The target was a glyoxalase-like domain-containing protein.

Target sequence: MTLSNIIALQTLESWQGFISKPADAILLGHNAAEIYFEEDDLDRFLVRLAAWPDIRYVHPLKKHRWGQRVVRFYDPDGHIIEVGENITTVVRRFLAGGMTVAQAAKRMDVPEAFIRSHREDAL

Starting nanobody, numbered sequentially along the chain: QVQLVESGGGLVRTGGSLRLSCAASGSISSDLVMKWYRQAPGLQREWIATILLDLENLYASSVEGRFTGSRENEETVYLYLNNLEPEDTAVYYCEVENVETPEKYWGQGTQVTVSS

Structure prediction before any mutation:
Amino acid sequence: MTLSNIIALQTLESWQGFISKPADAILLGHNAAEIYFEEDDLDRFLVRLAAWPDIRYVHPLKKHRWGQRVVRFYDPDGHIIEVGENITTVVRRFLAGGMTVAQAAKRMDVPEAFIRSHREDAL
Amino acid sequence: QVQLVESGGGLVRTGGSLRLSCAASGSISSDLVMKWYRQAPGLQREWIATILLDLENLYASSVEGRFTGSRENEETVYLYLNNLEPEDTAVYYCEVENVETPEKYWGQGTQVTVSS
Repeated sequence: MTLSNIIALQTLESWQGFISKPADAILLGHNAAEIYFEEDDLDRFLVRLAAWPDIRYVHPLKKHRWGQRVVRFYDPDGHIIEVGENITTVVRRFLAGGMTVAQAAKRMDVPEAFIRSHREDAL
Repeated sequence: QVQLVESGGGLVRTGGSLRLSCAASGSISSDLVMKWYRQAPGLQREWIATILLDLENLYASSVEGRFTGSRENEETVYLYLNNLEPEDTAVYYCEVENVETPEKYWGQGTQVTVSS
């Protein structure tokens, strides 16, 4: 369940004031959380990502067990960013490969309703 | 495996221009990202440009507006150095990175010397 999708950026100084903590109590680079995005054209995103100097990867491109390709990297402040394929693309790939809705649901470990809601029937 | 050869360096006067080139050979894939770095004596290597085939190039603020890159194909990039200043004196390196398996390859560098 998503209660809010608003994210704010703060300087370290302003954040110290807002939460009443000294700088040494604000732990960056802790690997305990991530921000997740989906990208319609992951291959193009990978080129754009690599175009920046000094990108620090958590891991290079890999595929999750449910068939989604993803990459994880650190932002300049050490927050983990995950970018993955649009999940509808993954569902369509399994179905186009010959899987039924039931087979894709089992393969991805999701309800069949999830597969149907992400299916884009041939128009 | 990729091999890189930079060329086009030389001695120029302040305000002069040069064109650097970088040619890649070997196992070339379409997922290569080509970059320019430079290293002045006694300093750390500095990123200056990323040259993309089908996307807008990126430049470091220190060279933006004076240096322009172009990419003819997957194997060859150019860097046009305009309005050169003595602080641009450095060895210029080409770097290539594979986006899927971030392997980096470097050339041997080409010297640029800007006299006053």

All structures were modelled, and whether a replacement strengthened, weakened or maintained binding was likewise computed rather than measured.

## Round 1: Leu52, Leu55 and Leu58

The starting nanobody, which served as the first reference, received three replacements in CDR2: Leu52 to Asp, Leu55 to Arg and Leu58 to Arg. The predicted effect was strongly negative. Leu52 and Leu58 had rested against target Ala51, and Leu55 against target Arg44, whereas the variant could not be placed reliably. Three charges were probably a poor substitute for this nonpolar packing.

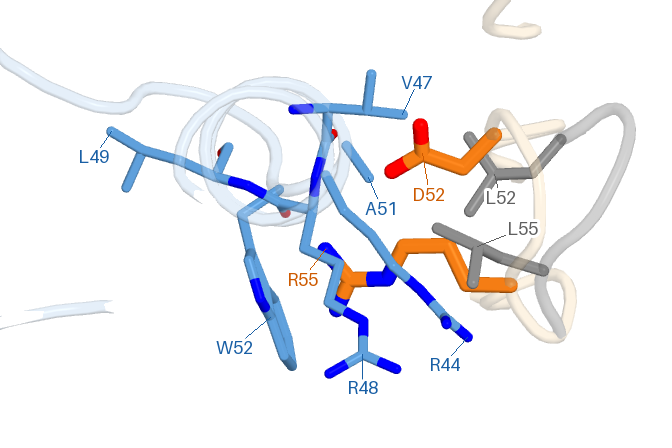
Leu55 to Arg and Leu52 to Asp are overlaid on the reference pose, with old side chains in gray, new ones in orange, and target residues, including Arg44 and Ala51, in blue. Each close-up shows one of several predicted models, with close polar atoms joined by dashes; a bond that most other predictions lack is treated as absent in the text.

## Round 2: Leu52, Leu58 and Val99

Replacing Leu52 with Gly, Leu58 with Val and Val99 with Ile had a large negative predicted effect. The leucines had covered target Ala51, and Val99 of CDR3 had met target Leu46, Val47 and Ala50. No dependable binding mode remained, perhaps because shortening both leucines withdrew packing, although the bulkier isoleucine may have contributed.

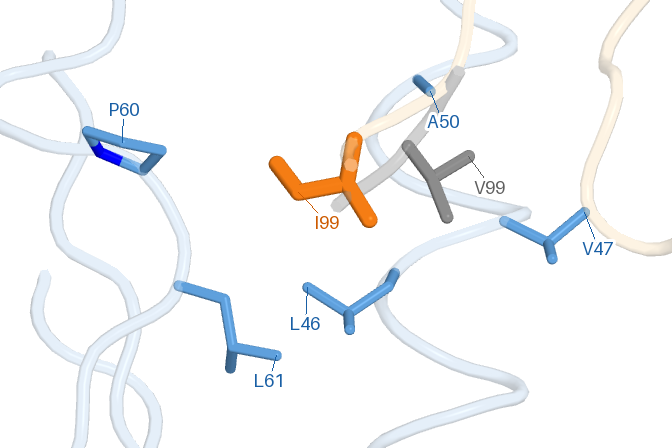
Val99 to Ile is overlaid on the reference pose beside target Leu46, Val47 and Ala50.

## Round 3: Leu58

For the single replacement Leu58 to Pro, the predicted effect was negative. The leucine had lain against target Ala51, and without it the nanobody's position became uncertain. Proline has less reach and restricts the backbone, so either lost packing or local distortion could have been responsible.

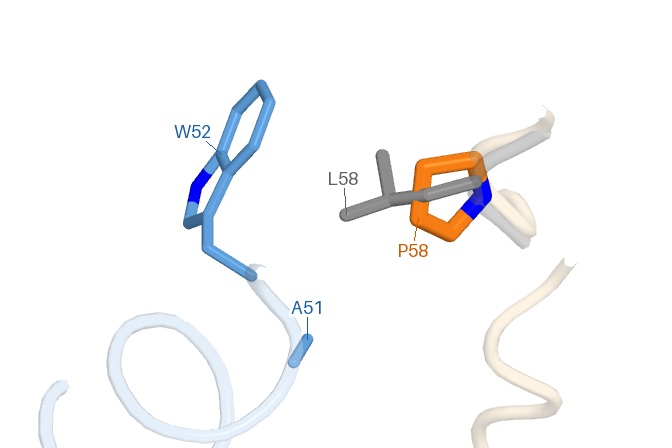
Leu58 to Pro is superimposed on the reference pose near target Ala51 and Trp52.

## Round 4: Thr50 and Val99

Thr50 to Trp was combined with Val99 to Leu, and the predicted effect was strongly negative. Binder Thr50 had both touched target Ala51 and hydrogen-bonded to its backbone, while Val99 had sat on the same helix. The variant yielded no trustworthy complex. Tryptophan lacks the threonine hydroxyl and may have been too large for so close an approach, but it was not tested alone.

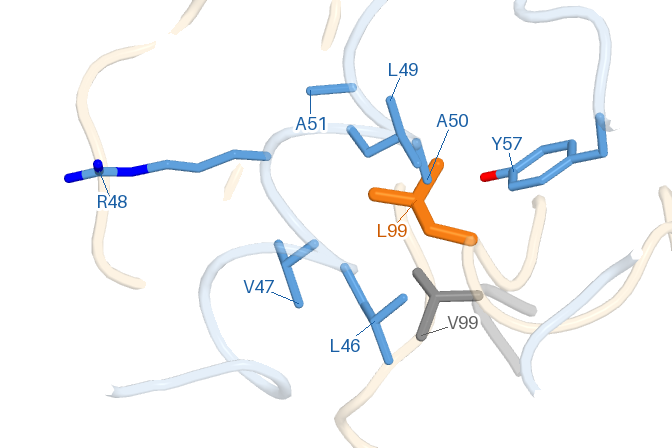
Val99 to Leu is laid onto the reference pose by target Leu46, Val47 and Ala50.

## Round 5: Leu55 and Val99

Two aromatic replacements, Leu55 to Trp and Val99 to Phe, produced a large negative predicted effect. The original side chains had met target Arg44 and the patch of target Leu46, Val47 and Ala50, respectively. The rings may have crowded this helical surface, although the model was too uncertain to show their contacts.

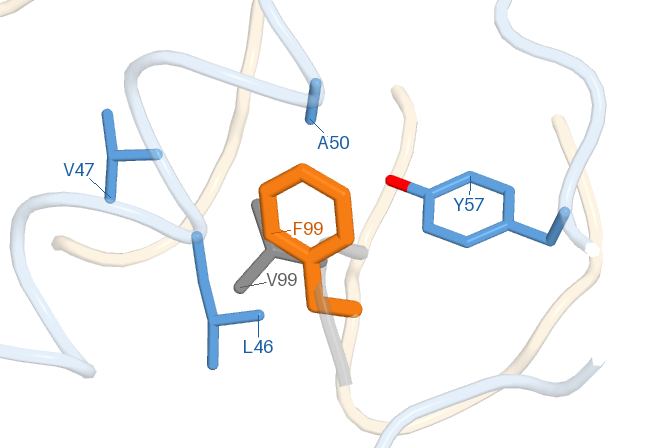
Val99 to Phe is overlaid on the reference pose with target Leu46, Val47, Ala50 and Tyr57.

## Round 6: Val33 and Lys35

In CDR1, Val33 to Phe together with Lys35 to Tyr had a negative predicted effect. Val33 had touched target Ala50, and Lys35 had hydrogen-bonded to the backbone of target Ala50 and Trp52. No convincing placement was found for the variant. A lysine amine suits the exposed carbonyls at a helix end, an arrangement that a rigid tyrosine probably could not reproduce.

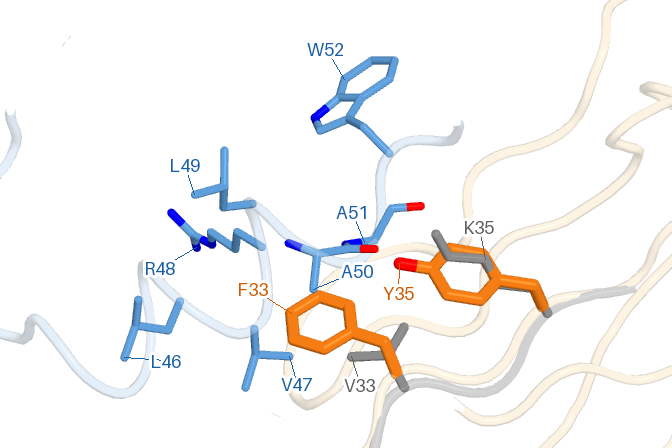
Lys35 to Tyr and Val33 to Phe are superimposed on the reference pose near target Ala50, Ala51 and Trp52.

## Round 7: Asp31

Asp31 to Leu was tested alone in CDR1, and its predicted effect was positive. The aspartate had made no lasting contact, whereas the leucine settled against target Asp43, and binder Val33 additionally reached target Val47. The replacement plausibly helped both by adding packing and by removing a negative charge near an acidic target residue. This variant became the reference.

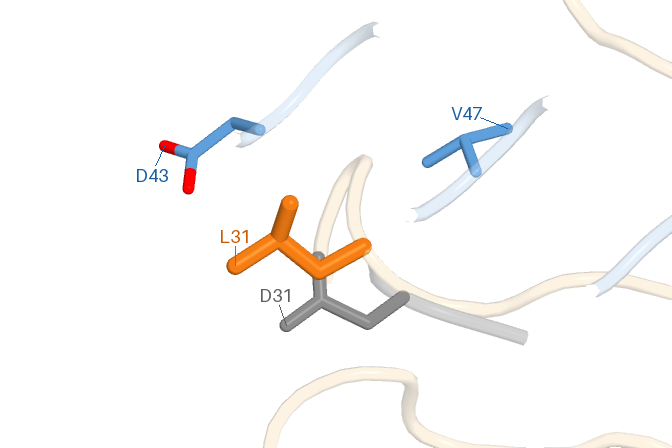
Asp31 to Leu is shown with target Asp43 and Val47.

## Round 8: Leu31, Leu58 and Glu97

The next variant carried Leu31 to Asn, Leu58 to Phe and Glu97 to Thr, with a strongly negative predicted effect. In the reference, Leu31 lay against target Asp43, Leu58 met target Ala51 and Trp52, and Glu97 only grazed target Ala50. The variant had no well-defined orientation. Disturbance of the two leucine contacts seemed a likelier cause than loss of the marginal glutamate contact.

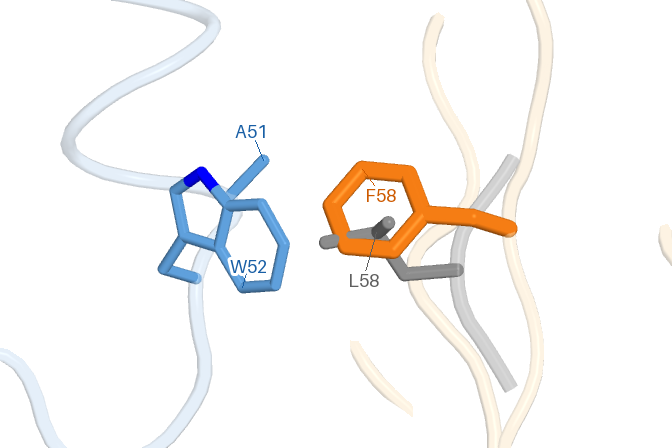
Leu58 to Phe appears beside target Ala51 and Trp52.

## Round 9: Leu52, Leu58 and Val99

With Leu52 to Ile, Leu58 to Val and Val99 to Leu, the predicted effect was negative. Ile52 kept target Ala51 and added Val47, and Leu99 kept target Leu46 and Val47 and added Ala50. The shorter Val58 retained target Trp52 but lost Ala51. That loss may have outweighed the gains, or the new shapes may have fitted less comfortably despite touching more of the target.

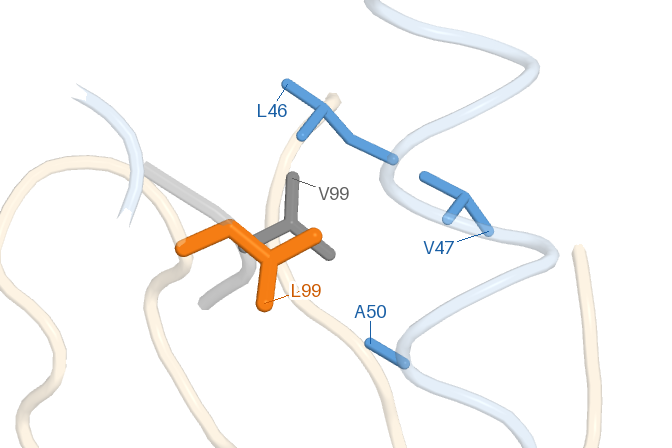
Val99 to Leu is shown against target Leu46, Val47 and Ala50.

## Round 10: Val33 and Val99

Pairing Val33 to Phe with Val99 to Ser gave a large negative predicted effect. Val33 had contacted target Val47 and Ala50, and Val99 target Leu46 and Val47, but the variant could not be positioned with confidence. Serine offers little to such a nonpolar patch, and phenylalanine may have been too bulky at position 33, as was also possible in round 6.

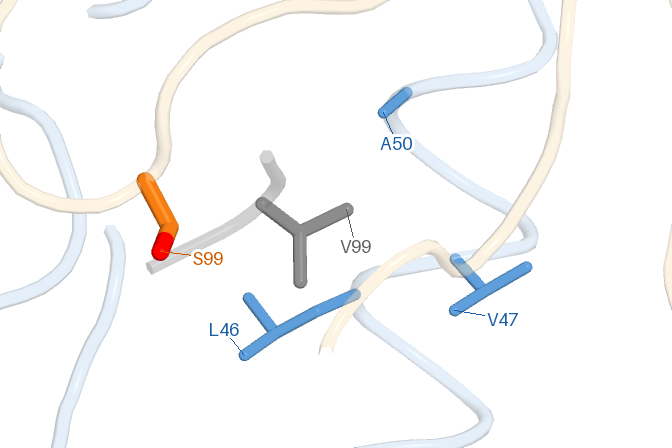
Val99 to Ser is laid onto the reference pose next to target Leu46, Val47 and Ala50.

## Round 11: Ile28, Glu97 and Glu100

Ile28 to Val, Glu97 to Met and Glu100 to Ile were introduced together, and the predicted effect was essentially neutral. Position 28 made no stable contact in either form. Met97 packed against target Ala50 and Tyr57, where the glutamate had only brushed Ala50, and Ile100 kept target Leu61 while removing a like charge near target Asp43. These apparently favorable changes did not explain the lack of gain, and the replacements were not retained.

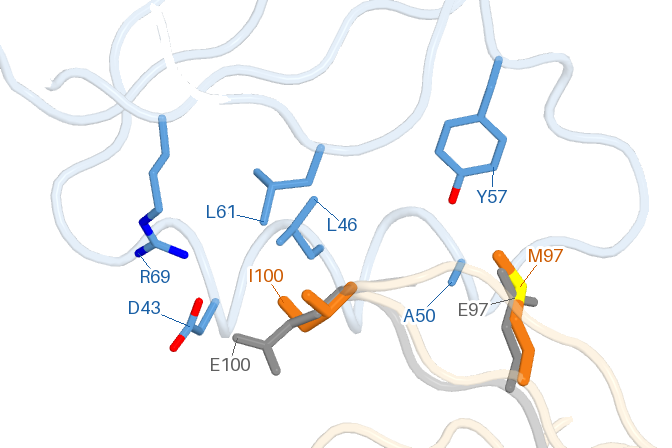
Glu100 to Ile and Glu97 to Met appear with target Asp43, Ala50, Tyr57 and Leu61.

## Round 12: Lys35

On its own, Lys35 to Ile had a strongly negative predicted effect. The lysine had hydrogen-bonded to the backbone of target Ala50 and leaned on Ala51, and no reliable complex emerged without it. Because an isoleucine side chain cannot donate a hydrogen bond, this isolated replacement suggested that the lysine acted as a polar anchor.

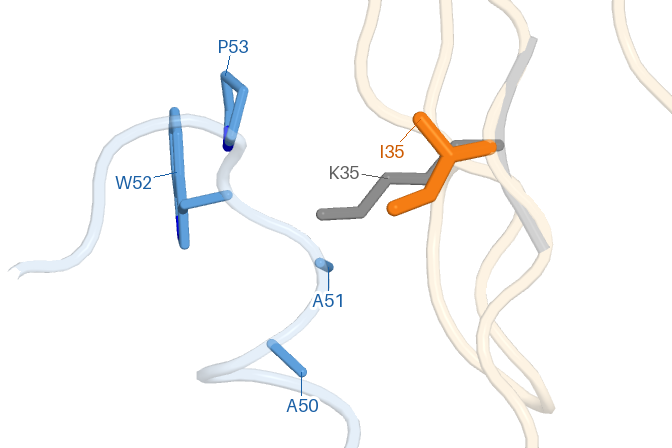
Lys35 to Ile is overlaid on the reference pose near target Ala50, Ala51 and Trp52.

## Round 13: Ser30, Lys35 and Glu100

For Ser30 to Arg, Lys35 to Leu and Glu100 to Gly, the predicted effect was large and negative. Ser30 had scarcely reached target Val47, Lys35 had bonded to the target backbone at Ala50, and Glu100 had touched target Leu61. The new binding mode was unresolved. In light of round 12, losing the lysine may have been sufficient, although glycine could also have loosened CDR3.

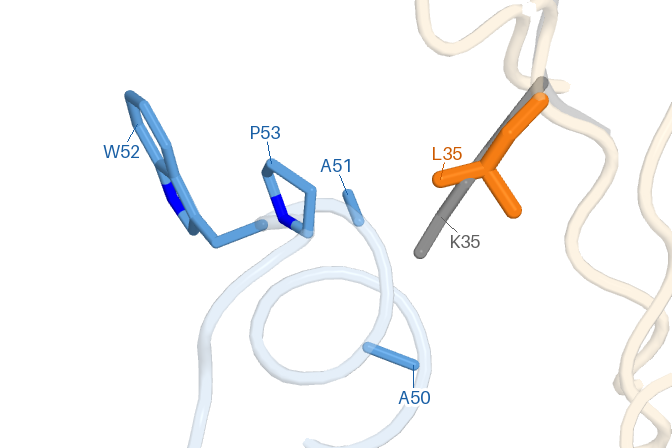
Lys35 to Leu is shown with target Ala50, Ala51, Trp52 and Pro53.

## Round 14: Met34, Leu55 and Pro102

The combination of Met34 to Phe, Leu55 to Phe and Pro102 to Leu had a positive predicted effect. Phe55 preserved the leucine's contacts with target Arg44 and Arg48 and extended to Val47. Leu102 engaged target Tyr57 and Pro60, where the reference proline had no persistent contact, while position 34 had none before or after. Binder Glu100 also gained a main-chain hydrogen bond with target Leu61, and Val99 exchanged target Val47 for Ala50.

Broader nonpolar coverage of the helix and neighboring loop probably accounted for the gain, though no single replacement could be credited. All three passed into the new reference.

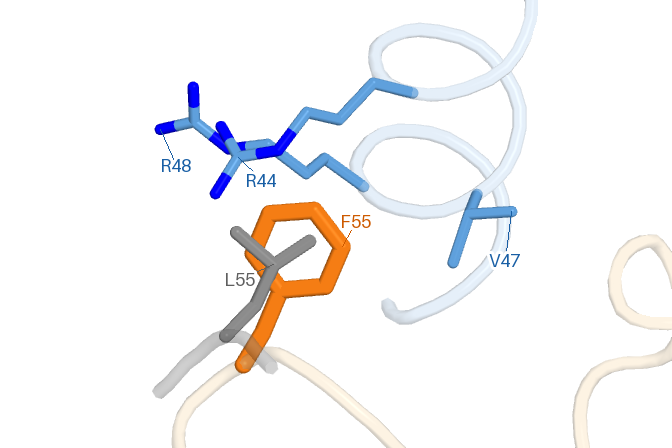
Leu55 to Phe appears alongside target Arg44, Val47 and Arg48.

## Round 15: Asp54 and Glu100

When Asp54 to Glu was joined by Glu100 to Tyr, the predicted effect was positive. Binder Asp54 had hardly reached target Arg44, but glutamate, one methylene longer, formed a salt bridge with it. Tyr100 made a hydrogen bond to target Asp43 in place of a like-charge encounter, packed against target Asp43, Leu46 and Leu61, and kept the main-chain bond to Leu61. Binder Val99 also regained target Val47.

Both replacements appeared to improve electrostatic complementarity, although their contributions were not separated. The variant was adopted as the reference.

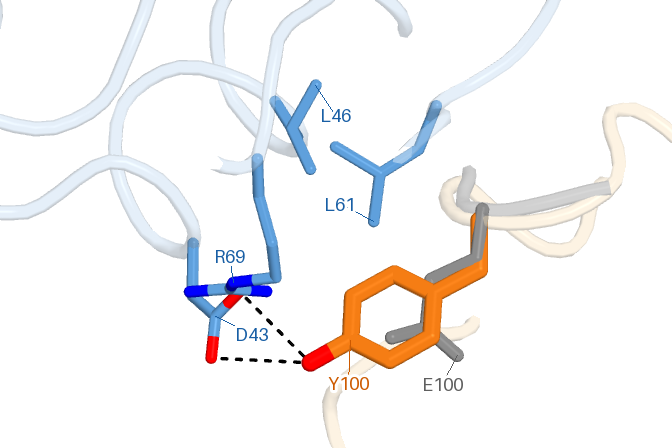
Glu100 to Tyr is shown among target Asp43, Leu46, Leu61 and Arg69.

## Round 16: Lys35, Thr50 and Leu102

Lys35 to Ile, Thr50 to Trp and Leu102 to Ile together had a strongly negative predicted effect. Lys35 and Thr50 had supplied hydrogen bonds to the target backbone from Ala50 to Trp52, and Leu102 had met target Tyr57 and Pro60. The variant lacked a credible docked arrangement, suggesting that the contacts acquired elsewhere could not compensate for losing those bonds.

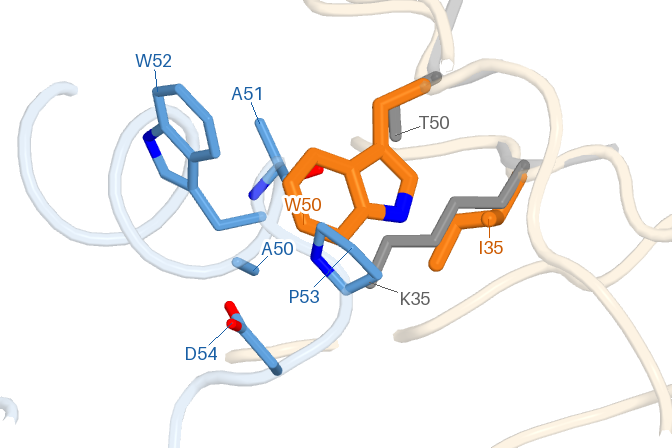
Thr50 to Trp and Lys35 to Ile are superimposed on the reference pose by target Ala50, Ala51 and Trp52.

## Round 17: Leu102

Leu102 to Ile was then examined alone and left predicted binding about unchanged. Both isomers lay against target Tyr57 and Pro60, so this site seemed tolerant of different branching. The result also pointed to positions 35 and 50 as the source of the preceding decline. The reference kept its leucine.

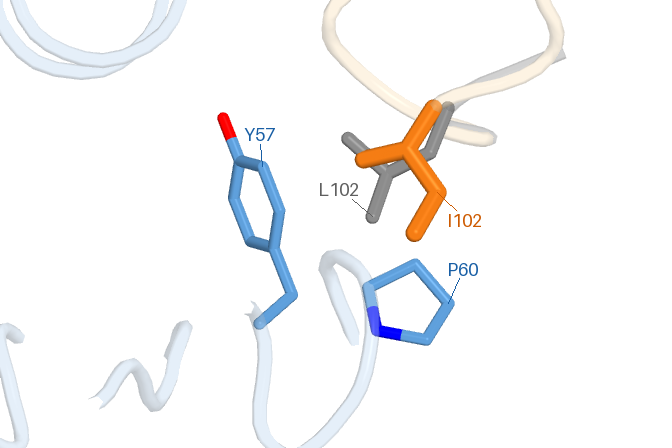
Leu102 to Ile appears next to target Tyr57 and Pro60.

## Round 18: Phe55 and Leu102

Phe55 to Pro with Leu102 to Asp produced a large negative predicted effect. Pro55 gave up the ring's contacts with target Arg44, Val47 and Arg48. Asp102 still met target Tyr57 and Pro60, but presumably suited their largely nonpolar surface poorly.

Elsewhere, binder Glu54 lost its salt bridge to target Arg44, Lys35 its bond to the target Trp52 backbone, and Val99 its contact with target Val47. New packing of Leu31 against target Val47 and a salt bridge from binder Glu56 to target Arg48 evidently did not compensate, and the reference was unchanged.

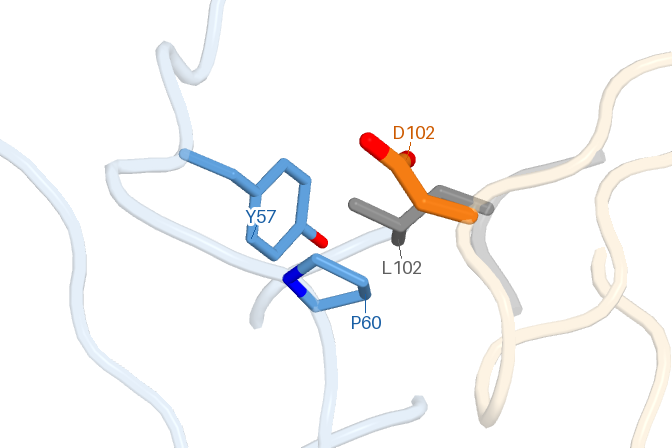
Leu102 to Asp is shown beside target Tyr57 and Pro60.

## The resulting design

The best design was that of round 15, which carried Asp31 to Leu, Met34 to Phe, Asp54 to Glu, Leu55 to Phe, Glu100 to Tyr and Pro102 to Leu. Relative to the starting nanobody, their combined predicted effect was strongly positive, and the interface was modelled with confidence.

Final sequence: QVQLVESGGGLVRTGGSLRLSCAASGSISSLLVFKWYRQAPGLQREWIATILLEFENLYASSVEGRFTGSRENEETVYLYLNNLEPEDTAVYYCEVENVYTLEKYWGQGTQVTVSS

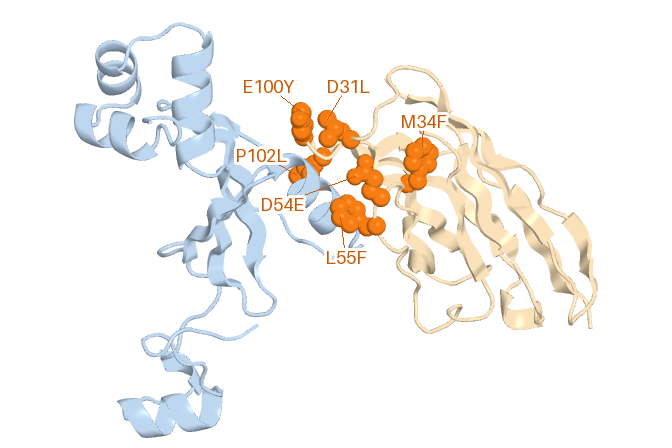
The whole final complex is shown with the target in pale blue, the binder in pale orange and the side chains that differ from the start as orange spheres.

The predictions favored a binder that hydrogen-bonded to the target backbone from Ala50 to Trp52 through Lys35 and Thr50, with the more direct evidence supporting the lysine. Around this anchor, they favored modest aliphatic side chains on the target helix (Val33, Leu52, Leu58 and Val99), while framework Trp47, which was never varied, rested on target Pro53.

At the margins, the preferred design placed Leu31 against target Asp43, a phenyl ring at position 55 across target Arg44, Val47 and Arg48, and leucine at position 102 on target Tyr57 and Pro60, where isoleucine served about equally well. It also had an acid at position 54 long enough to reach target Arg44, and a tyrosine at position 100 able both to pack and to hydrogen-bond with target Asp43.

The predictions disfavored hydrophobic replacements of the polar anchor, aromatic bulk at positions 33 and 99, shortened or charged replacements of the CDR2 leucines, proline at position 55 or 58, and an acid at position 102. Most of these were tested only in combination, which made the overall pattern firmer than the verdict on any one replacement.